Mutational analysis of a minibinder against a Thermodesulfobacteriales protein

The target is the type I restriction enzyme R protein N-terminal domain-containing protein from Thermodesulfobacteriales.

Target sequence: MELREFFLARGFPEDTLKEPPEVLLNLGLSPQRVRAAFVVVSEGRPLMVADYAPGAVRSRLRALLAYARLAFPRTPPPLVLQTNGREFVLAEVTSGKEIAFGGPEVLPSFEELKARPSPPPVERRRIPVEERVLFIHSTGG

Starting binder sequence: SMTKEERLARLYKRYDNLMRNANAVLALESTLSGFSDEEKKELFDTIRERVNELIREMEITMIQIREVEEE

Backbone model:
Amino acid sequence: MELREFFLARGFPEDTLKEPPEVLLNLGLSPQRVRAAFVVVSEGRPLMVADYAPGAVRSRLRALLAYARLAFPRTPPPLVLQTNGREFVLAEVTSGKEIAFGGPEVLPSFEELKARPSPPPVERRRIPVEERVLFIHSTGG
Amino acid sequence: SMTKEERLARLYKRYDNLMRNANAVLALESTLSGFSDEEKKELFDTIRERVNELIREMEITMIQIREVEEE
């Protein structure tokens, strides 16, 4: 599934679909480099981090939340979207809670995303926790 | 098409990578002394769940190796 094409077909402006930043993890002996599939950004504000992977979407959600928090610690996106192409899970970055699960209809419109306030900055004390969560899930199998 | 030997080499490489990755994840347990009790519990549970997943993948990979060897 081409996730970028899916967002375009759902009316997202092309100029909002940006390359995700690389998150560098300096845990253990060698650095890991992690990035999502893409990020929705409007007027310098991240609105959503989205990722595609085969398999169970809920098992990947915690890692995507950690990525979003580490990639945008000062202005986190309000939402993340995880999909395997058939199932879609939407979660709130501040609470970490799943707020929708289903098919493609789970994706909010671009205008709905813009209307959401940005979460507060990620607490500095939480950064080492998010780094370890992301490292654990990014260390593959 | 891959030969039997090429398929086995890929499977053994996967097995070795899974084992190294499981050890890397488990090694994080020694880095948790500065975390709160709640944070430690979350991280311990996450580490152990991930290590168990990787061990299960190693077991599956070993079954696949035996199946190819018996062809």

All structures and outcomes are computed rather than measured, and each change in binding reflects how a structure prediction model scores that variant's interface.

The first candidate mutates asparagine 21 to phenylalanine in the binder's first helix and is predicted to destabilize the complex greatly. Asn21 rests against target Thr139 and hydrogen bonds to the backbone of target Gly140, whereas the mutant cannot be placed reliably. A bulky ring with no hydrogen-bonding group probably suits this site poorly. The starting sequence remains the working design.

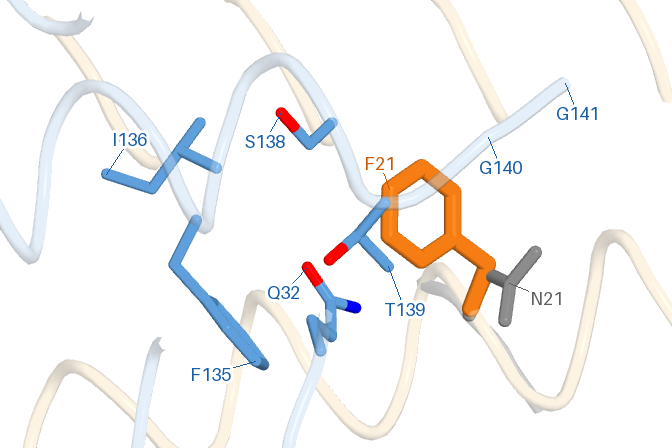
Asparagine 21 (gray) to phenylalanine (orange), overlaid on the earlier pose, with target residues including Thr139 and Gly140 in blue. The close-ups each come from a single predicted structure, whose polar contacts are dashed; the description keeps to bonds found in a majority of the models.

Mutating aspartate 37 to glycine in the second helix is computed to be neutral and is not kept. Neither residue engages the target, although binder Leu54 gains a contact with target Gly140.

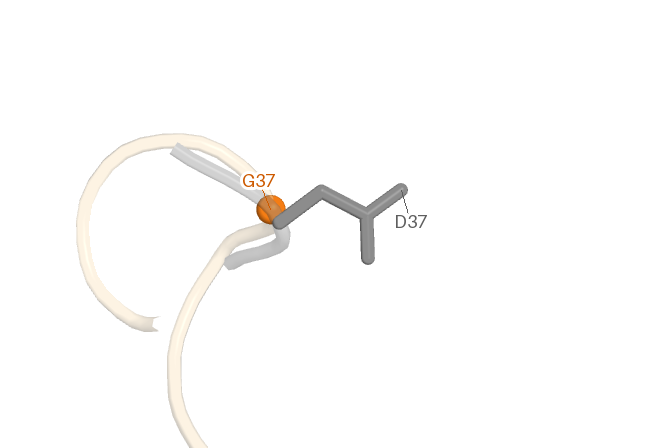
Aspartate 37 to glycine, with no target residue near enough to draw.

Lysine 40 to arginine, in the same helix, leaves predicted affinity about the same and is set aside. The positive charge is conserved, and neither side chain has a steady target partner.

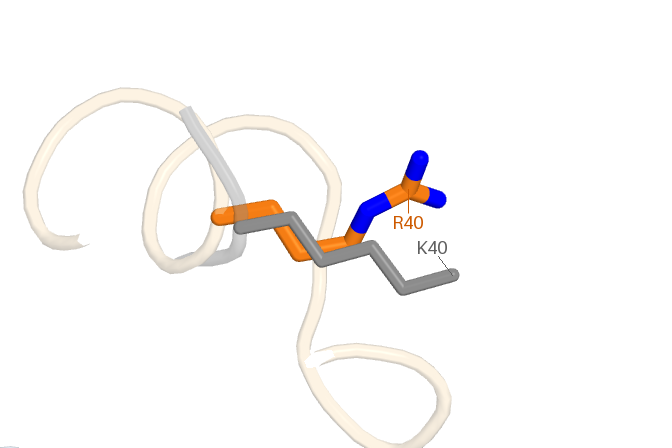
Lysine 40 to arginine, with no target residue nearby.

Threonine 46 to alanine, also in the second helix, is expected to enhance affinity. Threonine lies against target Ile136 and His137, while alanine touches only Ile136. A small side chain may fit more easily against this target helix, and alanine also favors helical structure more than threonine does. This candidate becomes the working design.

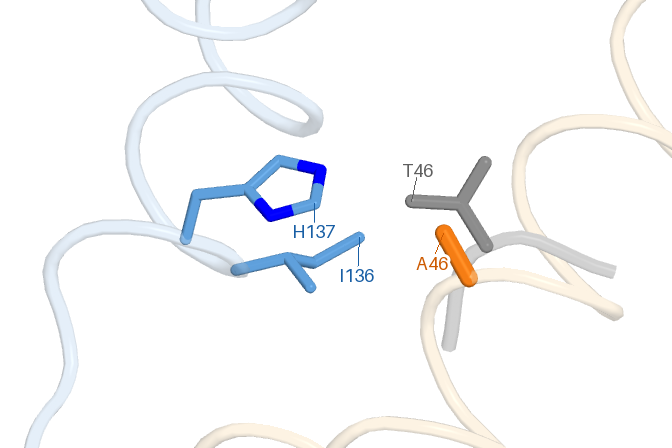
Threonine 46 to alanine, beside target Ile136 and His137.

A candidate combining lysine 13 to glutamine, arginine 14 to alanine and leucine 18 to methionine, all in the first helix, is inferior by the score and is dropped. Position 13 has no target partner, but Leu18's contact with target Gly141 disappears, as does Arg14's marginal one. Binder Asn21 now lies against target Gly140 without its hydrogen bond, suggesting a looser hold on the target's C-terminus.

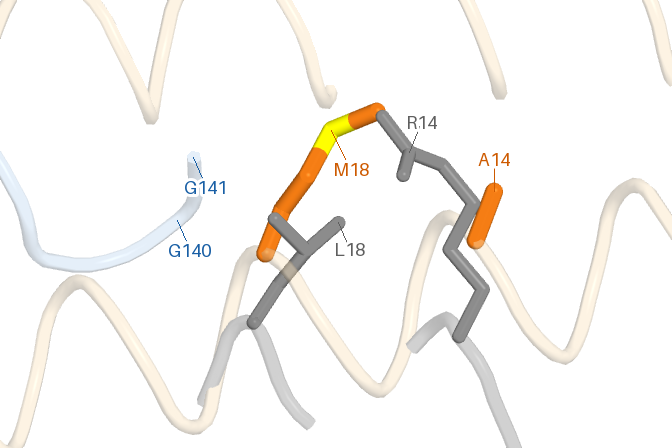
Leucine 18 to methionine and arginine 14 to alanine, near target Gly140 and Gly141.

Changing tyrosine 12 to arginine in the first helix is expected neither to help nor to hurt. Neither residue makes a lasting target contact, and the working design keeps tyrosine.

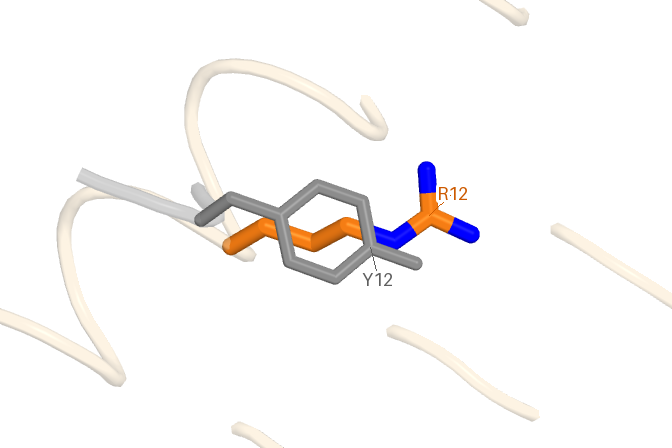
Tyrosine 12 to arginine, with no target residue in range.

Leucine 18 to tryptophan, together with leucine 32 to tryptophan and phenylalanine 35 to glycine in the loop between the helices, is computed to be highly unfavorable. Glycine removes the ring that covers target Pro128, Val129 and Arg132, and Trp32 apparently cannot compensate, despite reaching the latter two. Position 18 shifts from target Gly141 to Gly140, binder Asn21 loses its hydrogen bond, and binder Val25 leaves target Thr139. None of these mutations is kept.

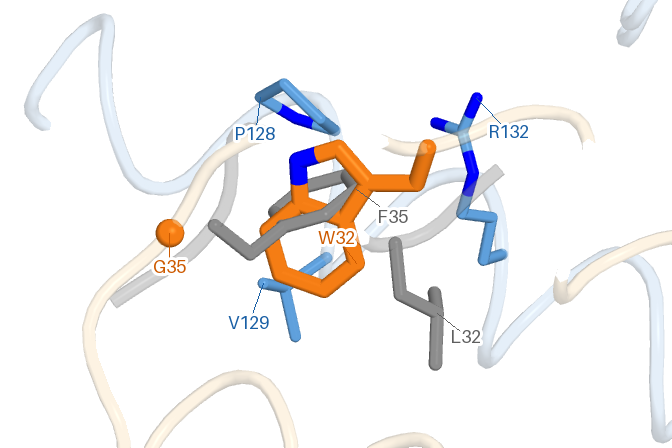
Leucine 32 to tryptophan and phenylalanine 35 to glycine near target Pro128, Val129 and Arg132, with the old binder overlaid on the new pose.

Threonine 3 to serine is equivalent by the score and is not adopted. In the binder's N-terminal loop, neither residue engages the target.

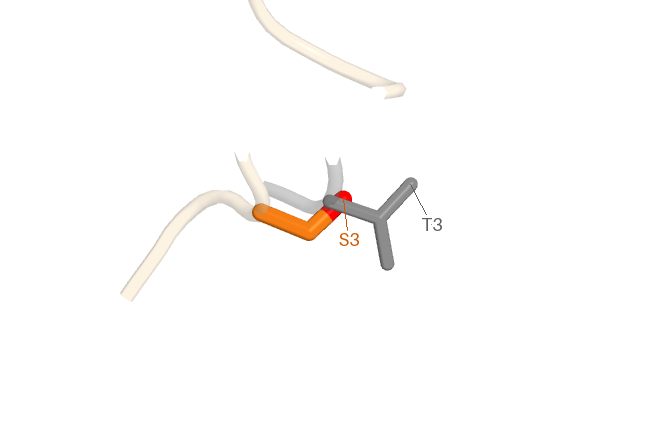
Threonine 3 to serine, with no target residue close by.

The combination of arginine 20 to proline, glutamate 39 to glycine and isoleucine 47 to leucine is expected to hurt severely and is discarded. In the working design's second helix, Glu39 forms a salt bridge with target Arg126 and touches Val129, while Ile47 meets target Ile136. The mutant has no reliable binding pose. Arg20 has no target partner, but proline there and glycine at 39 could each weaken a helix.

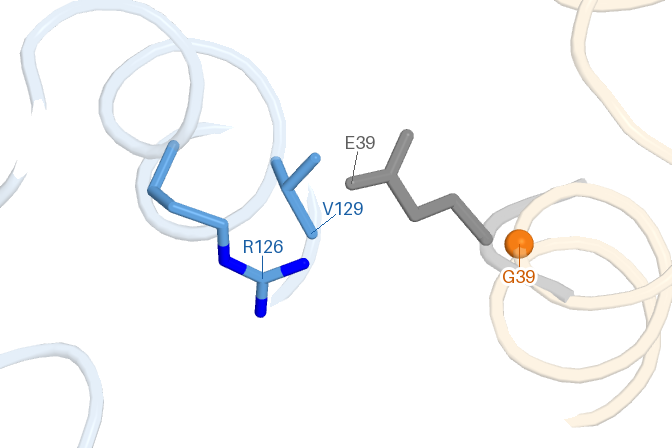
Glutamate 39 to glycine, overlaid on the earlier pose beside target Arg126 and Val129.

On its own, leucine 18 to methionine is expected to reduce affinity, so leucine stays. Both residues touch target Gly141, and binder Asn21 gains a contact with target Gly140, so the contacts do not explain the decline. This mutation could nevertheless account for the earlier loss when positions 13 and 14 change with it.

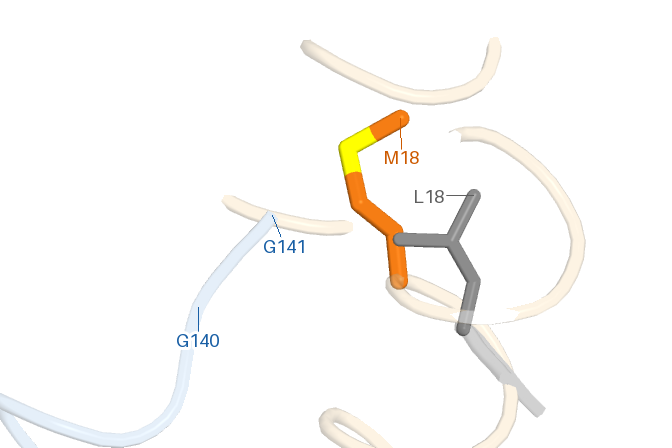
Leucine 18 to methionine, beside target Gly140 and Gly141.

Shortening glutamate 39 to aspartate is predicted to leave the complex about as stable. Aspartate keeps the contacts with target Arg126 and Val129 and adds a salt bridge to Arg125, while binder Leu43 gains a contact with Val129. Either acid seems to serve this basic patch, and the working design is unchanged.

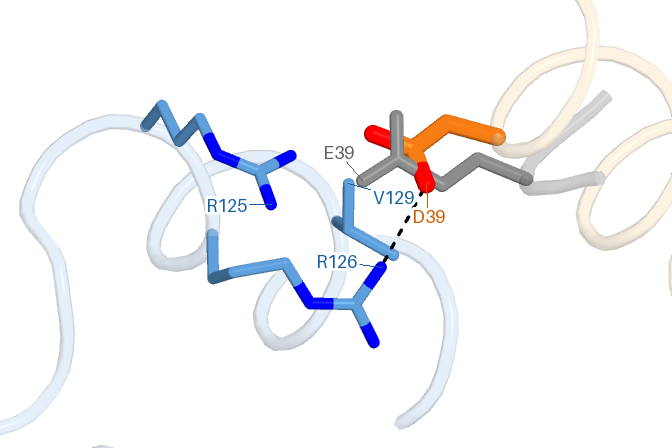
Glutamate 39 to aspartate, with target Arg125, Arg126 and Val129.

Together, leucine 28 to isoleucine, glutamate 39 to aspartate and glutamate 42 to aspartate are far inferior by the score and are rejected. Position 28, in the first helix, still meets target Leu27, Arg132, Phe135 and Ile136, but Asp42, in the second, loses the salt bridge to target Arg62. Binder Leu18's contact and Asn21's hydrogen bond also vanish. Since Asp39 alone is neutral, the shorter reach at 42 or the altered branching at 28 is the likelier cause.

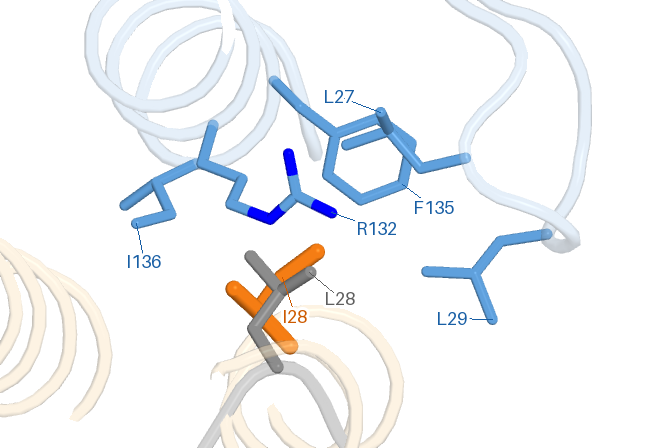
Leucine 28 to isoleucine, among target Leu27, Leu29, Arg132, Phe135 and Ile136.

Asparagine 21 to leucine, with leucine 43 to valine and leucine 54 to tyrosine in the second helix, is computed to be unfavorable and is not retained. Val43 still meets target Arg132, and Tyr54 turns a marginal contact into hydrogen bonds with target Thr139. However, Leu21 touches target Gly140 without a hydrogen bond, binder Leu18 leaves target Gly141, and binder Glu42 approaches the like charge of target Glu130. These costs may outweigh the gains.

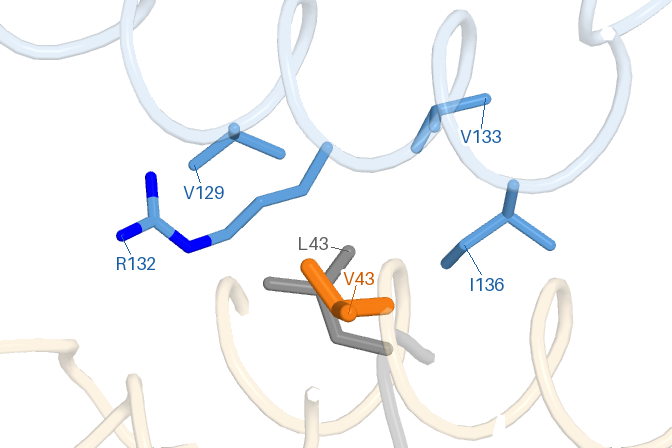
Leucine 43 to valine, near target Val129, Arg132, Val133 and Ile136.

A candidate carrying aspartate 16 to alanine and valine 25 to isoleucine in the first helix, plus glutamate 39 to aspartate, is predicted to stabilize the complex. Position 16 has no target partner, Ile25 keeps valine's contacts with target Ile136 and Thr139, and Asp39 again pairs with target Arg125 and Arg126. Isoleucine may fill its site better and alanine may steady the helix, but neither is tested alone. All three mutations enter the working design.

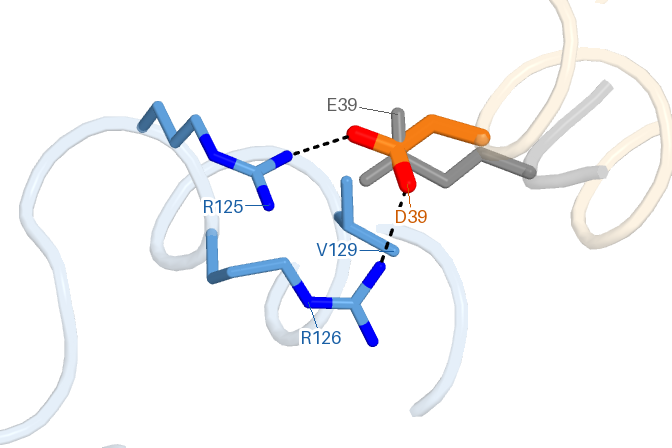
Glutamate 39 to aspartate in the combined candidate, with target Arg125, Arg126 and Val129.

Mutating leucine 28 to phenylalanine, leucine 32 to methionine and isoleucine 47 to valine is expected to reduce affinity sharply, and the working design stands. Positions 28 and 47 keep their partners, but target Arg132 loses both its faint contact with position 32 and its hydrogen bond to binder Thr31. The larger ring at 28 may disturb the fit around that arginine.

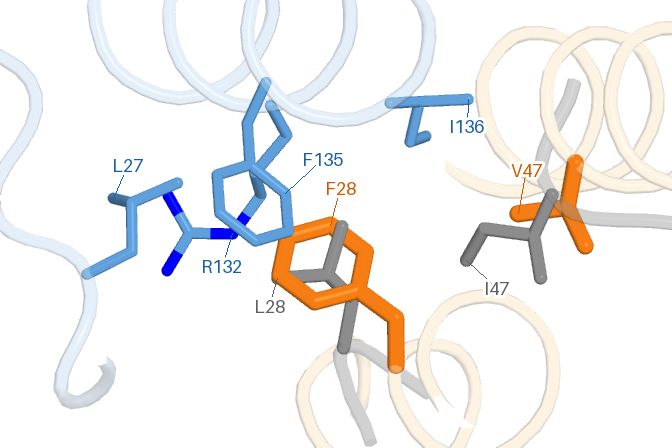
Leucine 28 to phenylalanine and isoleucine 47 to valine, with target Leu27, Arg132, Phe135 and Ile136.

Isoleucine 25 to methionine, leucine 43 to lysine and leucine 54 to isoleucine are jointly computed to be very unfavorable and are discarded. The binder adopts a different pose, in which position 25 loses target Ile136 and Thr139, position 43 loses Val129 and Arg132, and position 54 loses Gly140. A positive lysine beside target Arg132 plausibly contributes.

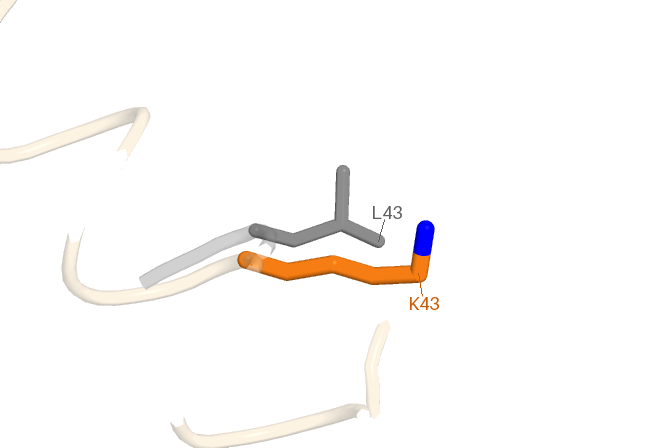
Leucine 43 to lysine, with the old binder overlaid on the new pose and no target residue nearby.

Combining isoleucine 25 to leucine, leucine 28 to phenylalanine and isoleucine 47 to arginine is predicted to destabilize the complex markedly, so none is kept. Leu25 retains its partners, but Phe28 loses target Leu27 and Arg47 only grazes target Ile136. Hydrogen bonds from binder Thr31 to target Arg132 and from binder Arg50 to the Ile136 backbone disappear. Both Phe28 candidates thus lose the Thr31 bond, and a charge at 47 probably suits the nonpolar Ile136 poorly.

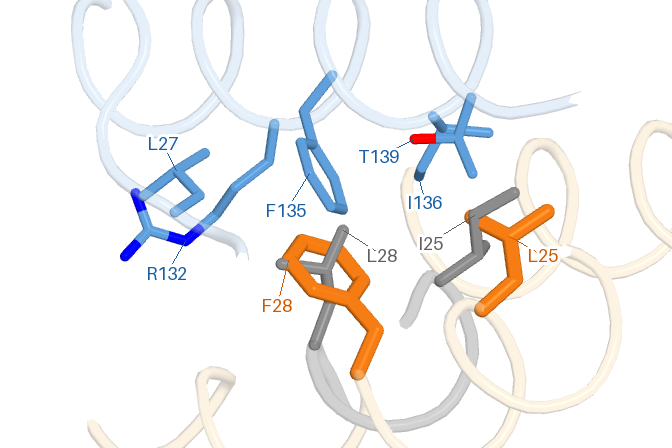
Leucine 28 to phenylalanine and isoleucine 25 to leucine, with target Leu27, Arg132, Phe135, Ile136 and Thr139.

Threonine 31 to isoleucine, at the end of the first helix, is expected to hurt greatly and is rejected. Lacking a hydroxyl, isoleucine loses the hydrogen bond to target Arg132 and merely brushes that residue and target Leu27. Binder Leu28 also loses contact with both, which suggests that the bond organizes the neighboring packing.

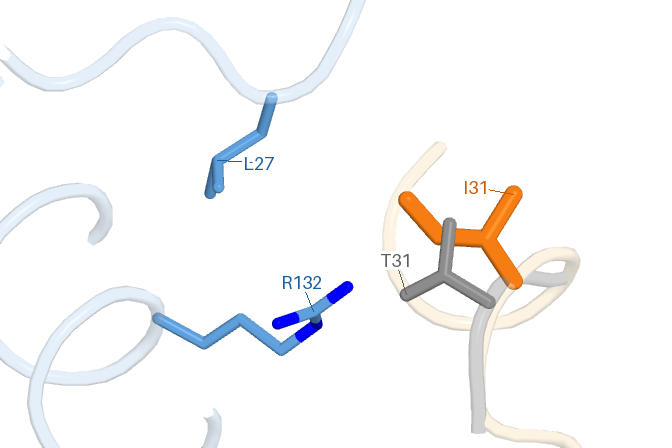
Threonine 31 to isoleucine, beside target Leu27 and Arg132.

The best design overall carries aspartate 16 to alanine, valine 25 to isoleucine, glutamate 39 to aspartate and threonine 46 to alanine. It is superior to the start by the score, and its interface is predicted with confidence.

Final binder sequence: SMTKEERLARLYKRYANLMRNANAILALESTLSGFSDEDKKELFDAIRERVNELIREMEITMIQIREVEEE

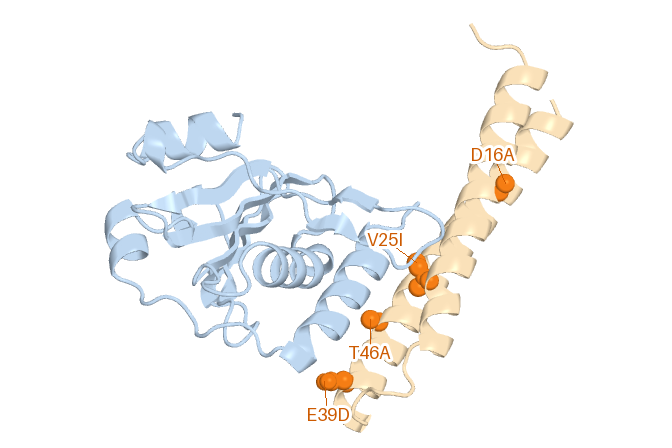
The final complex, with the target pale blue, the binder pale orange and the mutated side chains as orange spheres.

The predictions favor a binder that covers the target's C-terminal helix with a closely fitted nonpolar surface, made of aliphatic Ile25, Leu28, Leu43 and Ile47, aromatic Phe35 and a small alanine at 46. Polar groups surround this surface. The binder's Thr31 hydroxyl bonds to target Arg132, its Asn21 and Arg50 bond to the target backbone, and its Leu18 and Leu54 meet the terminal glycines. Either acid at binder position 39 and a glutamate at 42 complement the target's arginines.

Single mutations argue against phenylalanine at 21, isoleucine at 31 and methionine at 18. Less certainly, because the evidence comes from combinations, the predictions disfavor reshaping Leu28, removing the Phe35 ring, shortening Glu42, placing positive charges at 43 or 47, and putting proline within the first helix.